The site considered here poses a problem of mixed chemistry. It is rich in arginine and lysine, yet its helices, strands and loops also expose aromatic and aliphatic side chains. A binder has to cover those greasy surfaces without stranding the neighbouring charges away from water.

The target was an HxlR-family DNA-binding transcriptional regulator from Chitinophaga, possibly one domain of it: MSNITPTRSHECKRAIMGVHDAMYILGGKWKISIMACLFFGPKRYSDILRNVKGISGKMLSRELKEMEVNQLIKRTVTSNQPITVIYEMTECGASTKPIVSVLAEWGETYRKQMIEKTPADI

The starting design was a helical minibinder of 70 residues: NENEDKMDELLKEMVAVLDQLEGEDADEANYMMDAQAPDILDLEDFSEEEQEEVVEENEELLEKMREMLQ

Co-folded model of the target and the binder:
Amino acid sequence: MSNITPTRSHECKRAIMGVHDAMYILGGKWKISIMACLFFGPKRYSDILRNVKGISGKMLSRELKEMEVNQLIKRTVTSNQPITVIYEMTECGASTKPIVSVLAEWGETYRKQMIEKTPADI
Amino acid sequence: NENEDKMDELLKEMVAVLDQLEGEDADEANYMMDAQAPDILDLEDFSEEEQEEVVEENEELLEKMREMLQ
């Protein structure tokens, strides 16, 4: 049976496949940041464009289309004035919250380490 | 393409202006930008002439937003 502890190769292969599957859906520069933006509720196009610093309009449009196709987010066209587009997480999208949280914590810790290397702040 | 590049520059400038606006002016600017969102999101699917019209509309929007800063 392949259930023995010497099967760390099997655990490694499963872990690599799991990461590949996740990156197939969540990979890229922007998808995780867009998801972080949507954790706090539905967002208008302008909200996302402003809060995800550095993203271009073209890239945002492409990322949003891909994320919708992959059922991470859903798009709703408002019936109020103005007529615009609202995005919000699906249940599948919301399941990424632990992943986004760990990435955010790691990134913040890394940034603090770079800042703390500065000799003096005074 | 050229129209997509122009739109990206316009949106970058609009965000910069929006970050300087407050209160009712910021609300109005968001309102106007969000009215353009359906066309901006589908820009690459439009003909060149239609893309130029969307770009022109957003050039006018940016000018209006800059006037709000005065």

All structures and outcomes here were computed, and no affinity was measured. Each variant was made from the template, meaning the best design so far, and compared with it. Swaps always refer to the binder.

## Variant 1

Y31->E, in helix 2, gave a higher predicted affinity and became the template. The tyrosine had rested against the target's P82, whereas the glutamate held no steady contact, and binder D34 lost a backbone hydrogen bond to target T84. These losses do not explain the gain, though an extra negative charge may have suited so basic a site.

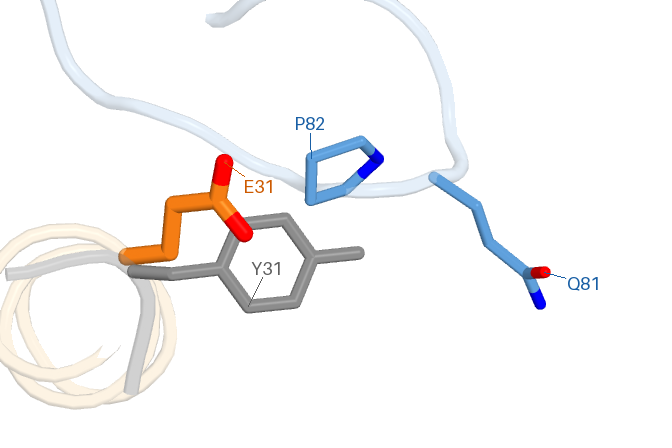
Y31->E near target Q81 and P82, with the old side chain gray, the new one orange and the target's residues blue. Only one of the repeated predictions is pictured each time, with dashes for its possible hydrogen bonds; the text counts only contacts that most of the models share.

## Variant 2

With N30->F/M33->V/D34->L/L41->M, predicted affinity was far lower, and no reliable binding mode emerged. Binder N30 and D34 had hydrogen-bonded to the target's S46, and D34 had formed a salt bridge with its R44. Hydrophobic replacements can do neither, a plausible cost, but the changes at 33 and 41 may also have mattered.

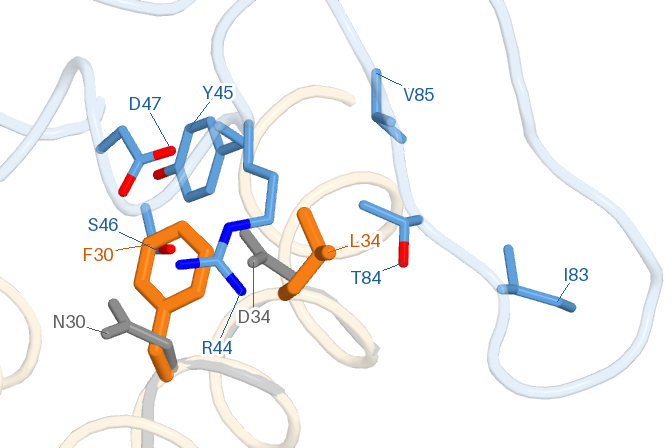
D34->L and N30->F laid onto the earlier pose, near target R44, S46 and T84.

## Variant 3

A35->L lowered predicted affinity sharply. The alanine had only grazed the target's I83, while the leucine lay against its P82, and binder D42 gained a salt bridge to target R75. Added contacts leave the drop unexplained, although the loop may have accommodated the bulk poorly.

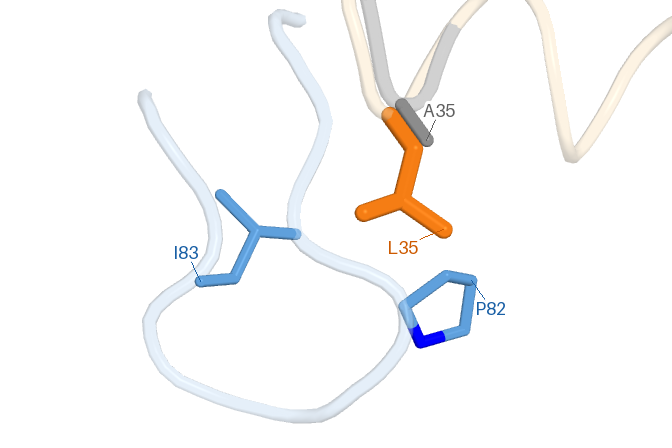
A35->L beside target P82 and I83.

## Variant 4

Predicted affinity was much lower after V15->A, in helix 1. The valine had nestled against the target's L49 and R50, and with alanine the binder could not be placed reliably. Its branched hydrocarbon probably anchored this helix by covering the leucine and the arginine's nonpolar stem.

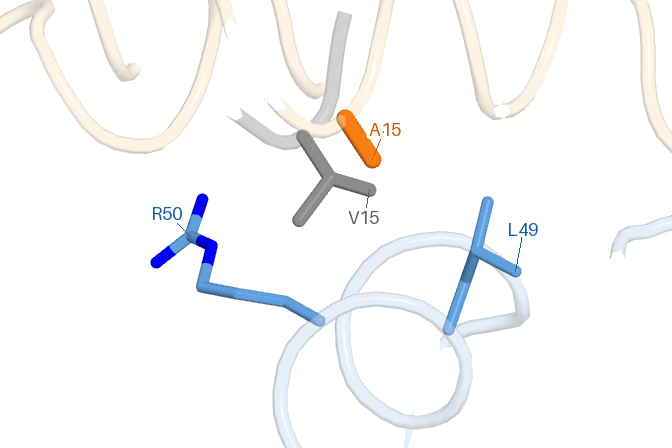
V15->A beside target L49 and R50.

## Variant 5

M33->R brought a large fall in predicted affinity. The methionine had merely brushed the target's S46 and L49, yet arginine left the complex without a dependable structure. A positive charge was presumably unwelcome so near the target's own arginines.

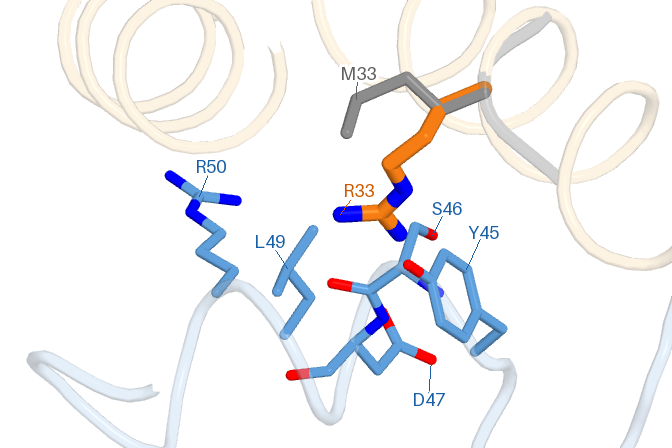
M33->R laid onto the earlier pose, near target S46, L49 and R50.

## Variant 6

A37->V raised predicted affinity, and this variant became the template. Both side chains sat against the target's Y45 and V85, so valine probably filled the same hydrophobic space more completely. Nearby, binder M33 settled onto target S46 and binder L41 reached target R75. The gain came even though binder D34 gave up its hydrogen bonds to that serine.

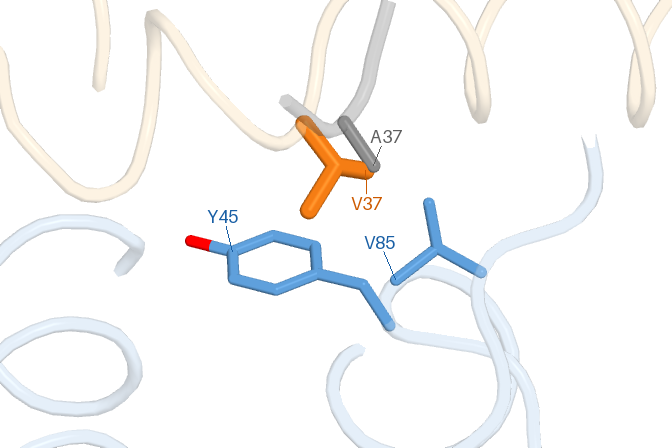
A37->V against target Y45 and V85.

## Variant 7

D27->E left predicted affinity about the same, and the template stayed. Neither side chain engaged the target steadily, and the swap preserved the charge at this helix 2 position.

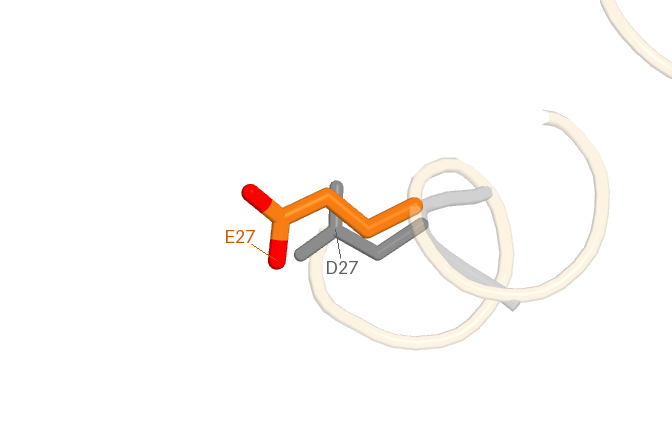
D27->E, with no target residue close enough to draw.

## Variant 8

For V15->Q/E31->V/V37->T/L41->Q, predicted affinity was far lower, with no trustworthy model of the complex. Binder V15, V37 and L41 had covered the target's L49, V85 and Y45, among others, and all became polar while position 31 lost its charge. Polar groups are costly to bury against hydrocarbon, though no single swap can be blamed.

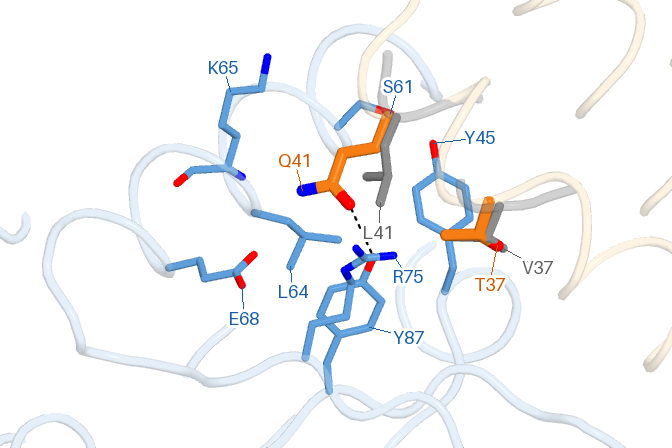
L41->Q and V37->T near target Y45, S61 and R75.

## Variant 9

V15->D/N30->F/E31->D/M33->L produced a much lower predicted affinity. The binder shifted, and position 15 left the target's L49 and R50 for its S56 and the backbone of its G57. Binder F30 met target S46 and R50, L33 met target Y45, and D31 paired with target R44. Meanwhile, binder E4 and D8 lost their hold around target K58. The new contacts apparently could not make up for a displaced helix 1.

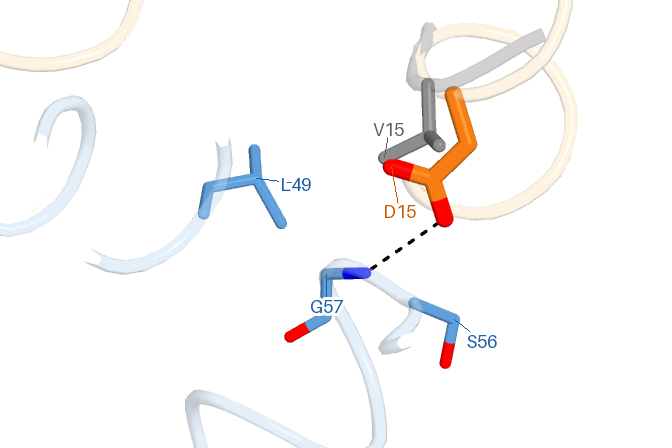
V15->D near target L49, S56 and G57, with the old binder laid onto the new pose.

## Variant 10

Predicted affinity dropped steeply with E4->A/V15->G/D19->G/E44->Q, and the binder's placement became uncertain. Binder E4 had lain against target K58, D19 had paired with target R50, and E44 with target R62 and K65. Losing these acids may have hurt, as may putting flexible glycines in a helix, but trimming V15 alone had already caused a large drop.

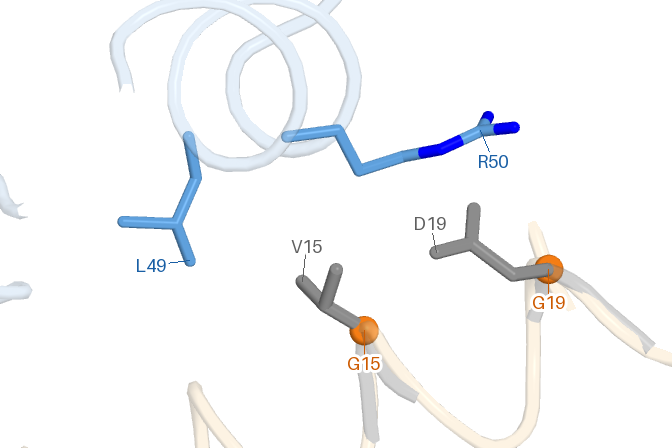
V15->G and D19->G laid onto the earlier pose, near target L49 and R50.

## Variant 11

E13->Q made no appreciable difference to predicted affinity and was not kept. This helix 1 position had no lasting target contact before or after, which suggests that not every acid on the binder was needed.

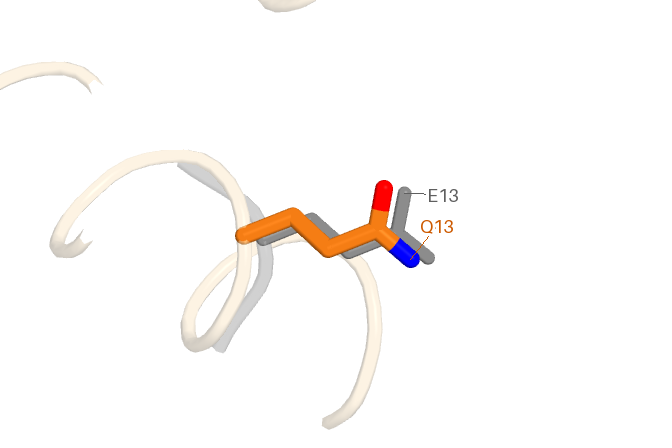
E13->Q, with no target residue within drawing range.

## Variant 12

The combination E31->H/L41->R/D42->L/E44->M had a far lower predicted affinity and no reliable docked structure. Arginine replaced a leucine that had lain against the target's Y45, S61 and R75, and binder E44's salt bridges to target R62 and K65 became impossible. Together the swaps made the binder less negative, probably a poor match for this surface.

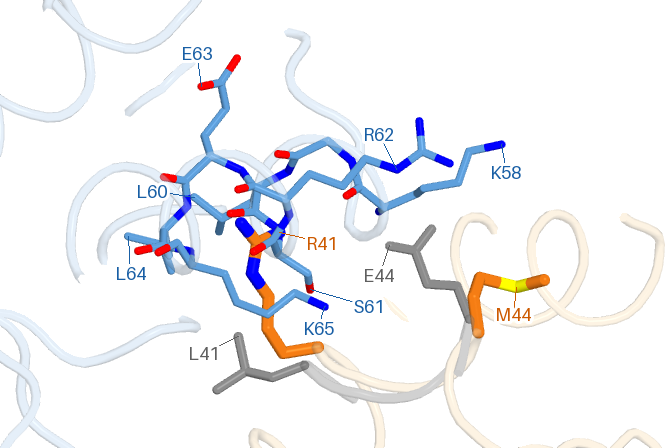
L41->R and E44->M laid onto the earlier pose, near target S61, R62 and K65.

## Variant 13

After L41->A, predicted affinity was much lower. Leucine had spanned the target's Y45, S61 and R75, but alanine scarcely reached its S61 and K65. Binder L11, V15 and L18 also lost packing against target L49 or R50, suggesting that the leucine had helped seat both helices.

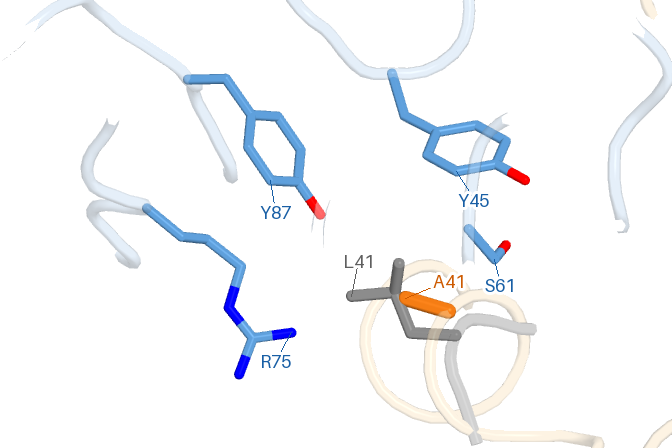
L41->A near target Y45, S61, R75 and Y87.

## Variant 14

Predicted affinity was higher with N1->S/M33->F/L43->F/E67->A, and all four swaps passed into the template. Only position 33 touched the target, where methionine had contacted S46 and phenylalanine covered Y45 as well. Binder I40 gained a backbone hydrogen bond to target S61, while binder N30 lost its bond to target S46. Aromatic packing is an attractive explanation, but F33 was never tested alone.

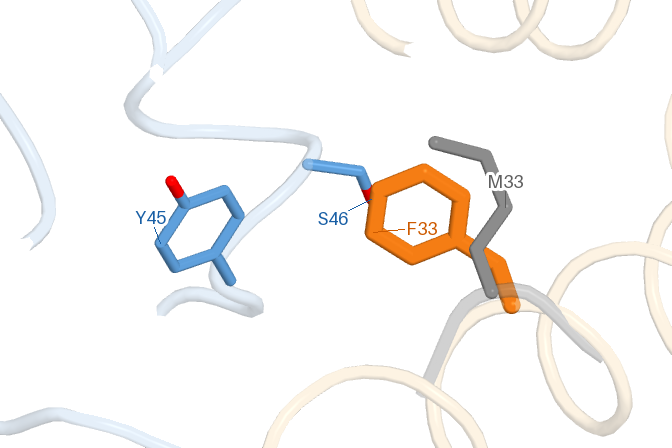
M33->F against target Y45 and S46.

## Variant 15

E31->D/D39->K/L41->F/M68->L resulted in a lower predicted affinity. Binder F41 reached the target's L64 and Y87 but, unlike leucine, missed its Y45. Position 31 stayed on target P82, and positions 39 and 68 remained out of contact. The larger ring may have fitted less well, but its effect could not be separated from the others.

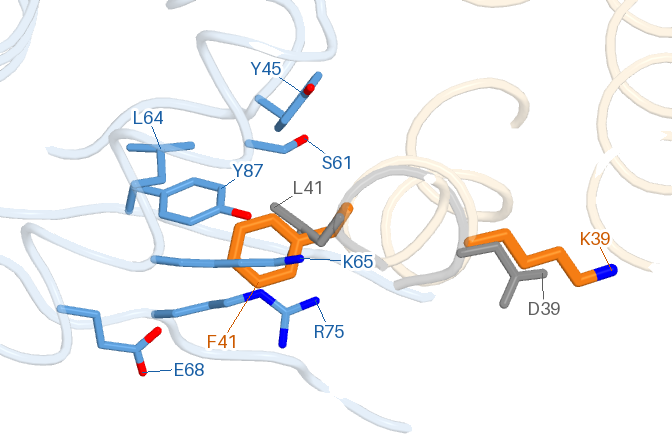
L41->F and D39->K, with target Y45, L64, R75 and Y87 among the residues drawn.

## Variant 16

On its own, E31->D also lowered predicted affinity, so it could account for the previous result. Both acids touched the target's P82, but with aspartate, binder D34 lost its packing on target T84 and binder I40 its bond to target S61. Since the charge was unchanged, glutamate's extra reach or greater helix propensity may have mattered.

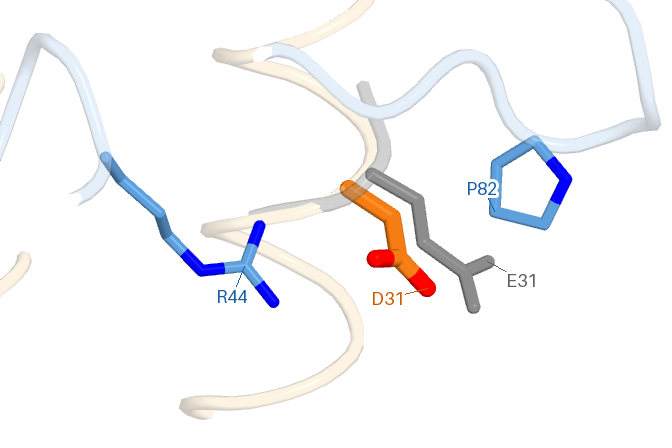
E31->D near target R44 and P82.

## Variant 17

A large loss of predicted affinity followed L18->F/N30->R/V37->A/D42->Y, and no convincing complex formed in the model. Binder N30 had rested on the target's R44, so arginine there risked repulsion, while alanine at 37 undid an earlier gain. Positions 18 and 42, previously at the fringe of the interface, became bulkier. Any of these could have contributed.

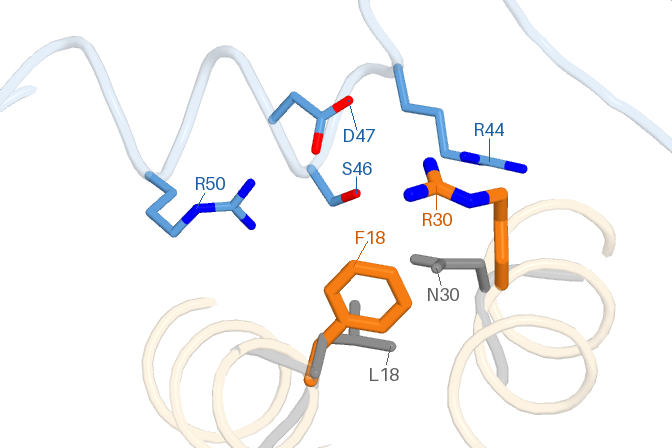
N30->R and L18->F laid onto the earlier pose, near target R44, S46 and R50.

## Variant 18

With F33->P, predicted affinity was far lower and the binding mode was unresolved. The swap removed the ring that had covered the target's Y45 and S46. Proline also lacks the backbone NH that helices use for hydrogen bonding, so it probably distorted helix 2.

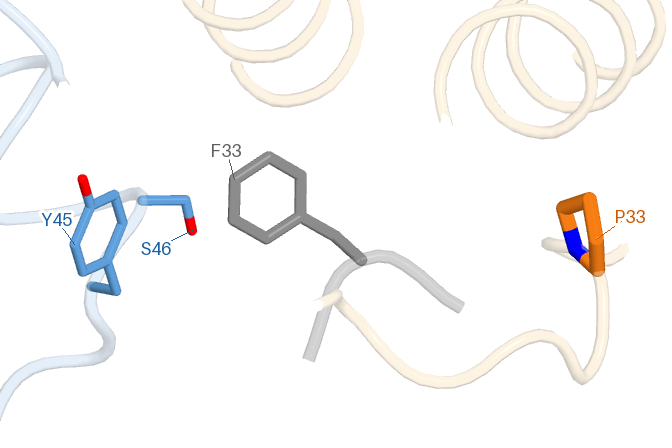
F33->P laid onto the earlier pose, near target Y45 and S46.

## What the target wants

The best design was variant 14, carrying N1->S/Y31->E/M33->F/A37->V/L43->F/E67->A. Its predicted affinity was far higher than at the start, and its interface was modelled with confidence.

Its sequence: SENEDKMDELLKEMVAVLDQLEGEDADEANEMFDAQVPDILDFEDFSEEEQEEVVEENEELLEKMRAMLQ

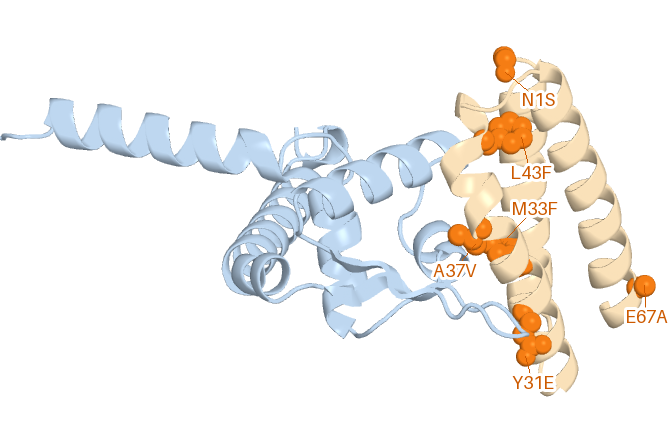
The final complex, with the target pale blue, the binder pale orange and side chains that differ from the start as orange spheres.

The predictions favored a hydrophobic centre bordered by acids. Binder V15 covered target L49 and R50, while V37 and L41 gathered with F33 and I40 around target Y45. Single swaps supported valine at 15 and 37 and leucine at 41 over alanine. Phenylalanine at 33 was compatible with the best result, though its own contribution remained uncertain.

Around that centre, binder E4, D19, D34, E44 and D45 paired with target K58, R50, R44, R62 and K65, respectively, although none of these salt bridges was tested singly. At binder position 31, beside target P82, glutamate fared better than tyrosine or aspartate.

The predictions argued against shrinking the hydrophobic anchors, placing arginine or proline at 33, or enlarging A35 to leucine. Combinations that made the anchors polar or stripped away several acids also fared poorly.